Interviewer: The target is an acetyltransferase from Paenibacillus, with this sequence: MRFVIEEDRGAFIFEDEKSRKRIGLIMYSIVNRDGIFPWKTIFHELERSLFQEDGRFVEIFQLWVAPEYRRSGIATKLKLKLEELAKTNDVNLIYTHTEEKNKHVIELNEKLGYRIVRRGPIWDEIVRVSLIKQLQ

The starting minibinder is: QRRRRSRRRRRRRSREAFELLLRFLAFMQRALEEFLGDDDDDDKKDLRQSFKRMVKAMTKRAFDELYFANQ

Structure prediction before any mutation:
Amino acid sequence: MRFVIEEDRGAFIFEDEKSRKRIGLIMYSIVNRDGIFPWKTIFHELERSLFQEDGRFVEIFQLWVAPEYRRSGIATKLKLKLEELAKTNDVNLIYTHTEEKNKHVIELNEKLGYRIVRRGPIWDEIVRVSLIKQLQ
Amino acid sequence: QRRRRSRRRRRRRSREAFELLLRFLAFMQRALEEFLGDDDDDDKKDLRQSFKRMVKAMTKRAFDELYFANQ
């Protein structure tokens, strides 16, 4: 897997070995519950005890798999790689959200050990579910 | 003095938030460029649209938050 890394953010890329096509991408940031964000966040609505002492956690911004390669386990592989990165950085929580209509995304996350911790609007009237996975 | 501290804190937070937005946009652009490489590949149209939607949404959310903070 190829990837882009900065100090507090990055991406993992999935490349098909035979075709050499880049067919999957996950983008993340390591952020702090008590940090400054350019947009409204809901992290202070979640119980403080969900977050580790220093407040750091991983947030997923983008997960994309090429349409013809969906259902081949690529999304799972990308998420597992992100878990390895989180552990290497001493981060024990991964956060993601999706619109509540996206039942297939919610089900995939739940199968991977995520659980819903909030349901409601954030930036607009669209209801979103917030999911976390606690590592360890 | 209390009003001055509040104004100074608000201005500092607005500057920090704007700088974080710029860092985010630069990261998005760099990640997209790295993923696409030199390939002009039609099967990436879906991803380009997804990036554009995300950038537009995040930018709007940031400006809405900045507007709210200046009320």
């Amino acid at each position: 897997m190829r990837f882009v890394i900065e100090e507090d953010r990055g991406a993992f890329i999935f490349e098909d070995e035979k075709s050499r096509k880049r067919i999957g991408l996950i983008m993340y940031s390591i952020v702090n519950r008590d940090g400054i964000f350019p947009w409204k966040t809901i992290f202070h609505e979640l119980e403080r005890s969900l977050f580790q002492e220093d407040g750091r956690f991983v947030e997923i911004f983008q997960l994309w798999v090429a349409p013809e390669y969906r259902r081949s386990g690529i999304a799972t592989k990308l998420k597992l790689k992100l878990e390895e990165l989180a552990k290497t950085n001493d981060v024990n929580l991964i956060y993601t959200h999706t619109e509540e209509k996206n039942k297939h995304v919610i089900e995939l996350n739940e199968k991977l050990g995520y659980r819903i911790v909030r349901r409601g609007p954030i930036w607009d009237e669209i209801v979103r579910v917030s999911l976390i996975k606690q590592l360890q | 003095q209390r009003r001055r501290r509040s104004r100074r804190r608000r201005r500092r937070r607005s500057r920090e938030a704007f700088e974080l937005l710029l860092r985010f946009l630069a990261f998005m652009q760099r990640a997209l460029e790295e993923f696409l490489g030199d390939d002009d590949d039609d099967d990436k149209k879906d991803l380009r649209q997804s990036f554009k939607r995300m950038v537009k949404a995040m930018t709007k959310r940031a400006f809405d938050e900045l507007y709210f903070a200046n009320q």

Designer: Every structure and every change in binding discussed here is a prediction rather than a measurement.

Interviewer: What happens when the binder takes the swaps F35A/M58Y?

Designer: Computed binding goes up, and this candidate becomes the incumbent, the design that further swaps build on. In helix 1, F35 lies against the target's I13, R22, G24, L25 and W64, while alanine only grazes I13 and R22. In helix 2, Y58 keeps methionine's partners, target W39 and F61, and a ring may suit those aromatic neighbours. Binder R23, E34 and D46 also gain packing. With both swaps made together, neither can take the credit.

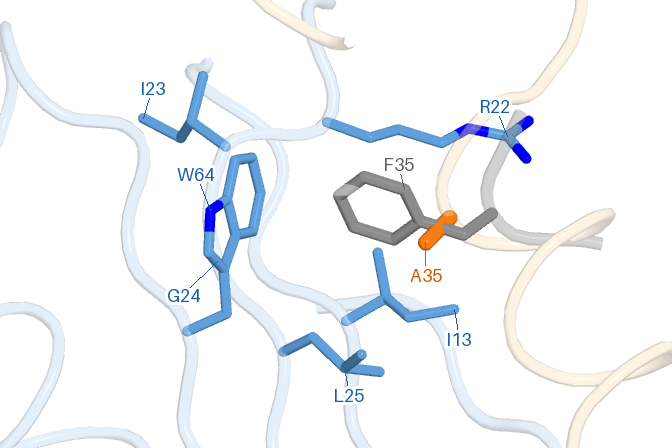
F35A is shown with the old side chain in gray, the new one in orange, and target residues including I13, R22, L25 and W64 in blue. In every panel, a dashed line is a polar contact in that particular model; some don't hold up in repeat predictions, and the text doesn't count them.

Interviewer: On that background, how does R30N/A62I fare?

Designer: Predicted binding is greatly reduced, so the incumbent stays. R30 in helix 1 forms a salt bridge with target E6, which neutral asparagine gives up for contact with target I5. In helix 2, I62 meets target P38 as alanine does. The lost charge pair may matter, or the cost may come from both new residues being less comfortable in a helix.

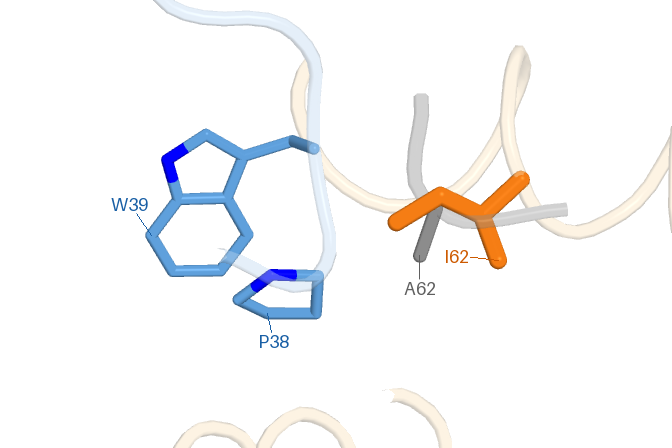
A62I is shown beside the target's P38 and W39.

Interviewer: What about S50Q/A57R?

Designer: Predicted binding is essentially unchanged, and neither swap is kept. Both sit in helix 2. Glutamine preserves serine's hydrogen bond to target Q62 and is long enough to rest against target W64 too. Position 57 makes no lasting contact as either alanine or arginine. In this pairing, the extra packing brings no clear benefit.

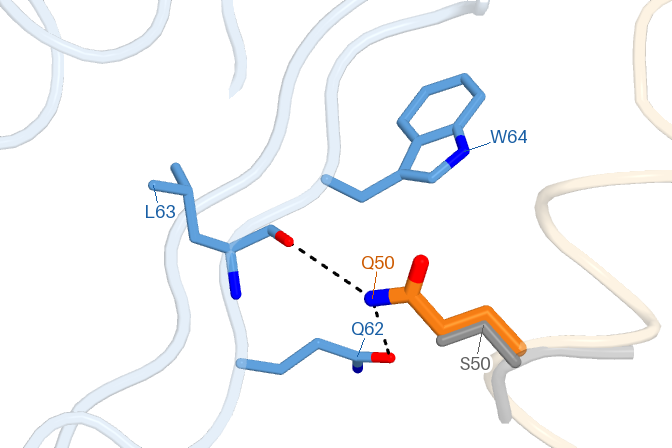
S50Q appears with target Q62, L63 and W64.

Interviewer: And L20M/R23A?

Designer: Computed binding holds about level, leaving the incumbent in place. In helix 1, methionine covers target I36 and P38 just as leucine does. R23 has a salt bridge to target D8 but also lies against the like-charged target R9. Alanine removes both the attraction and the repulsion, which may roughly cancel.

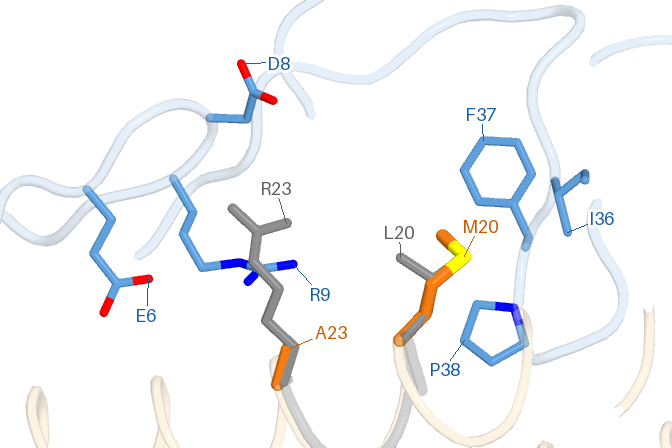
L20M/R23A is drawn with target residues including D8, R9, I36 and P38.

Interviewer: What does D41P/R61Y do?

Designer: It leaves predicted binding about the same and is not carried forward. Proline in the binder's loop removes D41's salt bridge to target K21. In helix 2, tyrosine retains R61's contact with target W123 and replaces a like-charge encounter with target R128 by a hydrogen bond. A loss at one site could be offsetting a gain at the other.

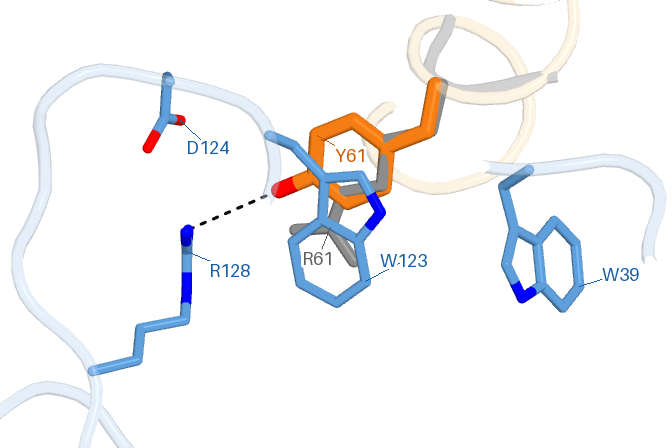
R61Y is shown among target W39, W123, D124 and R128.

Interviewer: How does M54R/Y58M compare?

Designer: Computed binding goes down, so M54 and Y58 remain. M54, in helix 2, nestles against target F61 and Q62. Arginine instead makes hydrogen bonds to the target's Q62, H97 and F61 backbone, but loses the packing with F61. Those bonds may not repay the cost of taking a charge partly out of water. The restored M58 touches target W39, F61 and W123, and its share in the result cannot be separated.

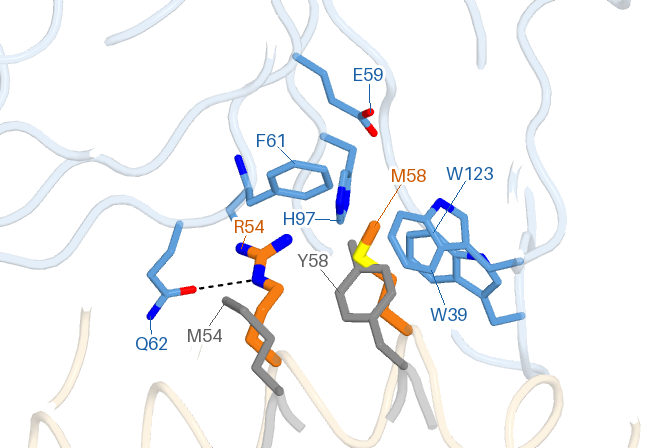
M54R/Y58M appears with target residues including W39, F61, Q62, H97 and W123.

Interviewer: What comes of A17L/S50Q?

Designer: Predicted binding is improved, making this the new incumbent. In helix 1, A17 rests on target P38, whereas leucine lightly brushes I36, F37 and P38 along that target loop. Q50 keeps the hydrogen bond to target Q62, adds one to the backbone of target L63, and leans on target W64. Elsewhere, binder F27 gains target I5 and F61, while binder R30 trades its salt bridge to target E6 for contact with I5. Since S50Q gives no gain alongside A57R, L17 may contribute, but neither swap is seen alone.

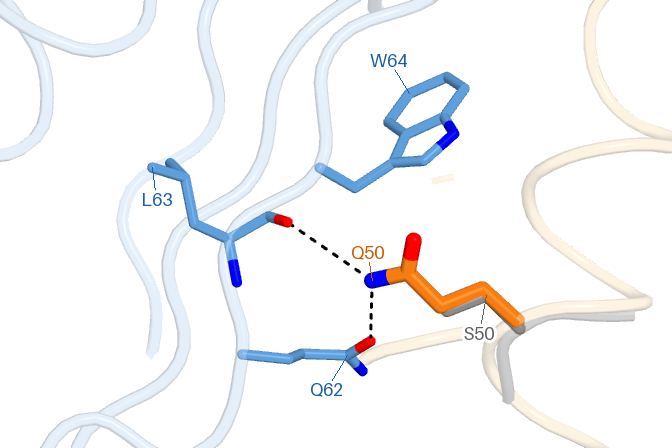
S50Q is pictured next to the target's Q62, L63 and W64.

Interviewer: From there, what is the effect of F24H/R61T?

Designer: Computed binding drops sharply, and the candidate is set aside. F24 in helix 1 sits against target W39 and F61. Histidine keeps both and adds a hydrogen bond to target R9, yet its smaller, more polar ring may suit that patch poorly. T61 keeps target W123, avoids target R128, and reaches target W39 and the K40 backbone. The contacts alone do not explain so large a fall.

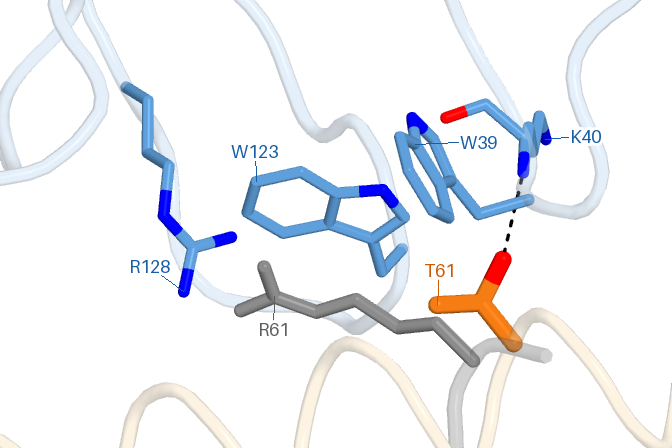
R61T is drawn with target W39, K40, W123 and R128.

Interviewer: How about L17E/Y58H?

Designer: Predicted binding is much reduced, and the incumbent stands. The binder cannot be placed reliably, so its new contacts are unknown. Glutamate puts a charge where L17 skims the target's nonpolar I36, F37 and P38, and histidine offers less ring surface than Y58 to target W39 and F61. Either could be responsible.

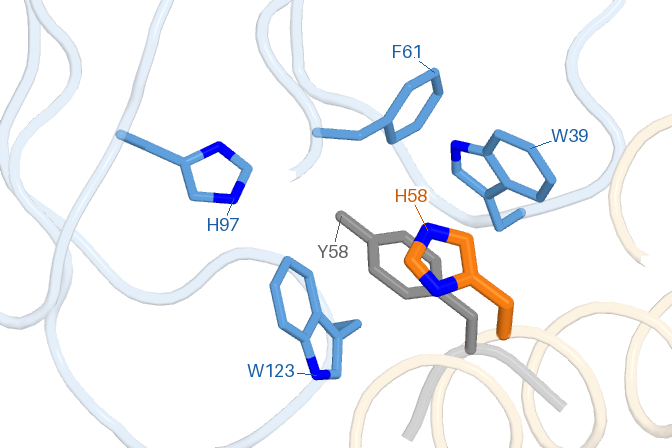
Y58H is shown with target W39, F61, H97 and W123.

Interviewer: Where does L20Q/F51V land?

Designer: It lands below the incumbent in computed binding and is dropped. L20 spans target I36, F37 and P38, but polar glutamine holds only P38. F51 in helix 2 covers target L25, M27 and Q62, while the shorter valine scarcely reaches Q62. Both swaps shrink hydrophobic contact, a plausible reason for the decline.

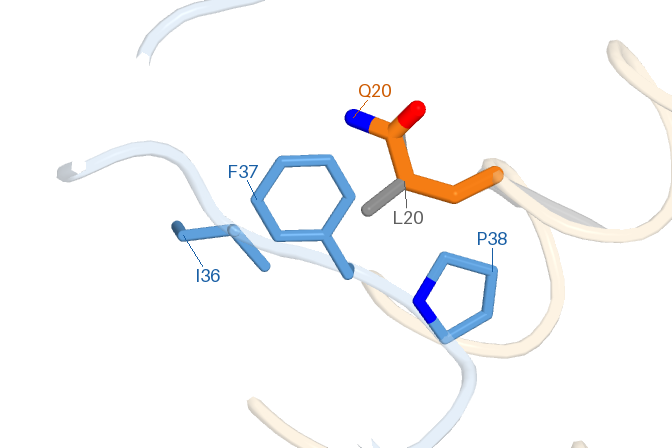
L20Q appears beside target I36, F37 and P38.

Interviewer: What happens with F27R/Y58F?

Designer: Computed binding goes far down, so neither swap survives. There is no trustworthy arrangement from which to read new contacts. In the incumbent, F27 in helix 1 fits among target I5, R9, G10, M27 and F61, and arginine would bring a positive charge into that largely nonpolar site, close to R9. That seems more disruptive than removing Y58's hydroxyl near target W39 and F61, though this is an inference.

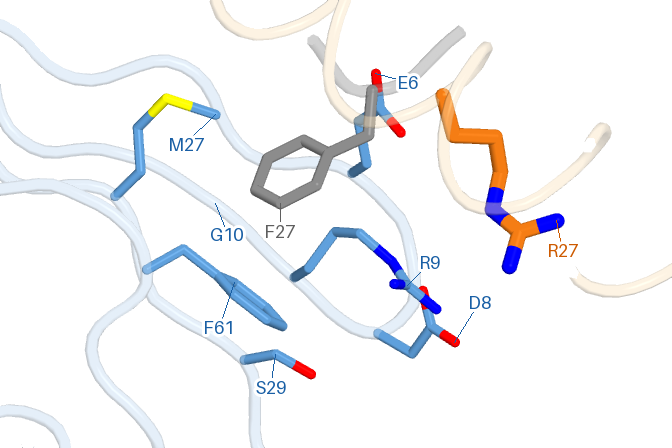
F27R is shown amid target residues including R9, G10, M27 and F61.

Interviewer: And with M54Y/A62M?

Designer: Predicted binding is reduced, and the incumbent is retained. Y54 still touches target Q62 but loses methionine's contact with target F61, while M62 meets target P38 as alanine does. Arginine at 54 also loses that F61 packing, which suggests that a flexible, nonpolar chain fits here, although each replacement comes with a second swap.

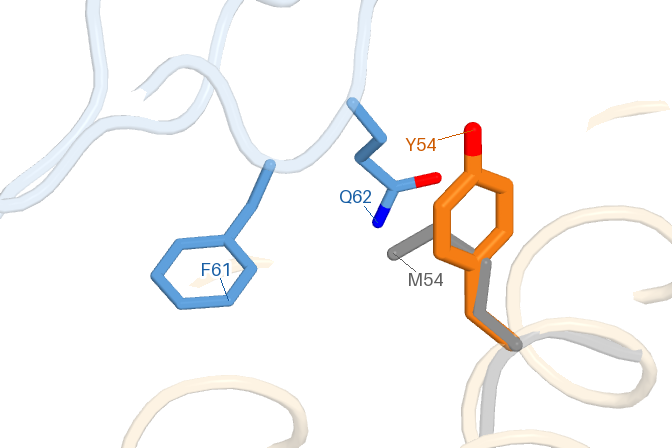
M54Y is pictured with target F61 and Q62.

Interviewer: What does L17W/F27N give?

Designer: It gives a large fall in predicted binding and is discarded. The binder's position is too uncertain to assign contacts. Small, polar asparagine probably cannot fill F27's place around target M27 and F61, and tryptophan may crowd the target loop that L17 only skims. Both candidates lacking F27 fare badly, which points toward its ring without proving the case.

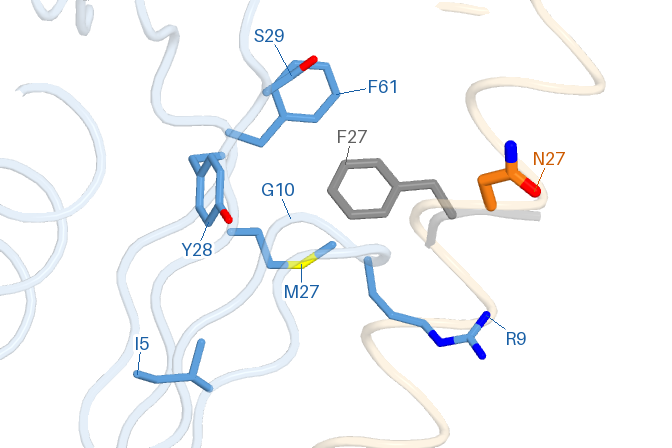
F27N is drawn with target residues including I5, R9, G10, M27 and F61.

Interviewer: How does L17E/M28Q turn out?

Designer: Computed binding goes down steeply, so nothing is adopted. E17 lies more closely on target I36 and P38 than leucine does, and Q28 in helix 1 keeps methionine's contact with target M27. Binder F27, however, loses target I5 and F61. Touching is not necessarily favorable: both swaps set polar groups against nonpolar surface, where they may shed water without compensation.

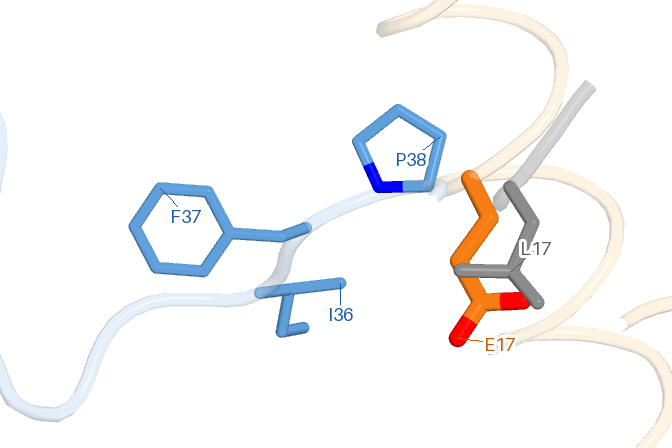
L17E is shown alongside target I36, F37 and P38.

Interviewer: What about L20V/L47M?

Designer: Predicted binding is strongly reduced, and both leucines stay. Like glutamine at position 20, valine keeps target P38 but loses I36 and F37, and binder F27 again parts from target F61. In helix 2, M47 preserves leucine's contact with target W64. Since the candidate with M20 holds level, position 20 may need reach as well as hydrophobicity, though that does not fully explain the size of this drop.

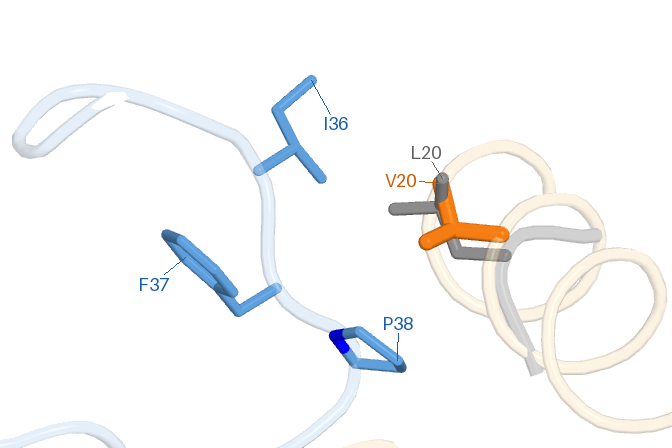
L20V appears with the target's I36, F37 and P38.

Interviewer: What is the result of E16W/D46W?

Designer: Computed binding goes down, and the incumbent carries on. E16 in helix 1 only grazes target I36, and tryptophan there finds no stable partner. D46 in helix 2 has a hydrogen bond to target W64, packing with target P67 and a salt bridge to target R70. W46 exchanges all of that for a faint touch on W64, which is the likelier source of the loss.

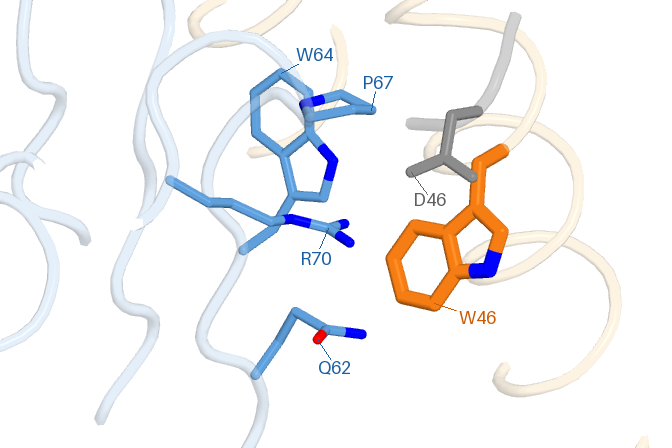
D46W is drawn among target Q62, W64, P67 and R70.

Interviewer: How does A31F/Y58Q do?

Designer: Predicted binding is reduced by a wide margin, and the swaps are not kept. No dependable placement emerges, so the new contacts are unknown. A31 in helix 1 sits against target M27, where phenylalanine may have too little room, and glutamine removes the ring that Y58 presents to target W39 and F61.

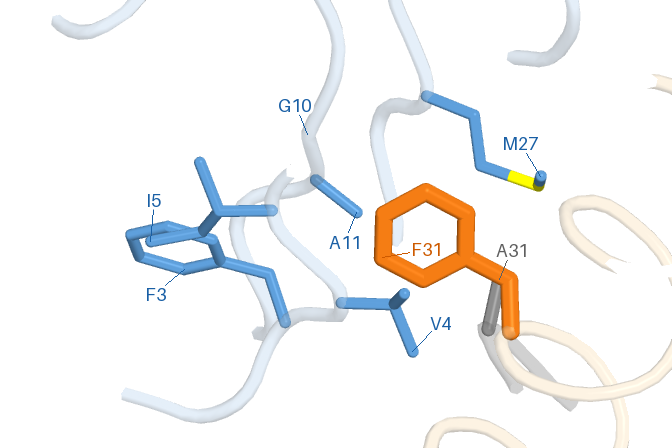
A31F is shown with target residues including F3, I5, G10 and M27.

Interviewer: Which design is best overall?

Designer: It is the incumbent carrying A17L/F35A/S50Q/M58Y, with improved predicted binding over the start and a confidently modelled interface. Its sequence is: QRRRRSRRRRRRRSRELFELLLRFLAFMQRALEEALGDDDDDDKKDLRQQFKRMVKAYTKRAFDELYFANQ

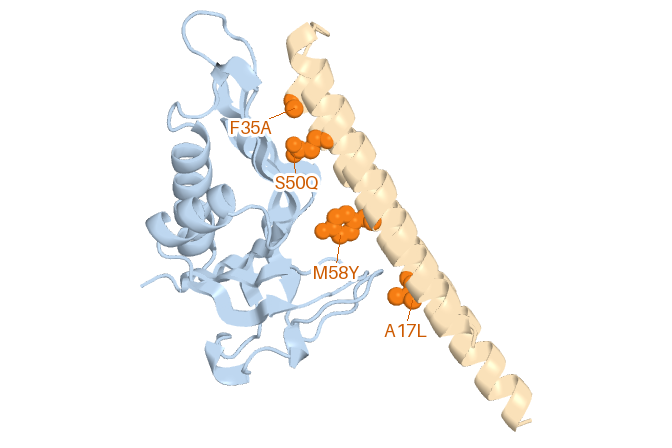
The whole final complex shows the target in pale blue and the binder in pale orange, with side chains that differ from the start as orange spheres.

Interviewer: What does this target want from a binder?

Designer: The predictions favor a hydrophobic core spread over both helices, though paired swaps make each position's preference an inference. That means aromatic binder residues at 24 and 58 against target W39 and F61, phenylalanine at 27 and 51 around target M27, and methionine at 28 and 54. Along the target loop from I36 to P38, they favor leucine at binder position 17 and leucine or methionine at 20. Alanine suits binder positions 31 and 62 and is enough at 35.

Around that core, they favor polar side chains with specific partners: binder Q50 with target Q62 and the L63 backbone, and binder D46 with target W64 and R70. They argue against charged or polar replacements on the nonpolar patches, shorter side chains at binder positions 20 and 51, and added bulk at 31, 46 or 62. Above all, they disfavor giving up hydrophobic packing merely to add hydrogen bonds.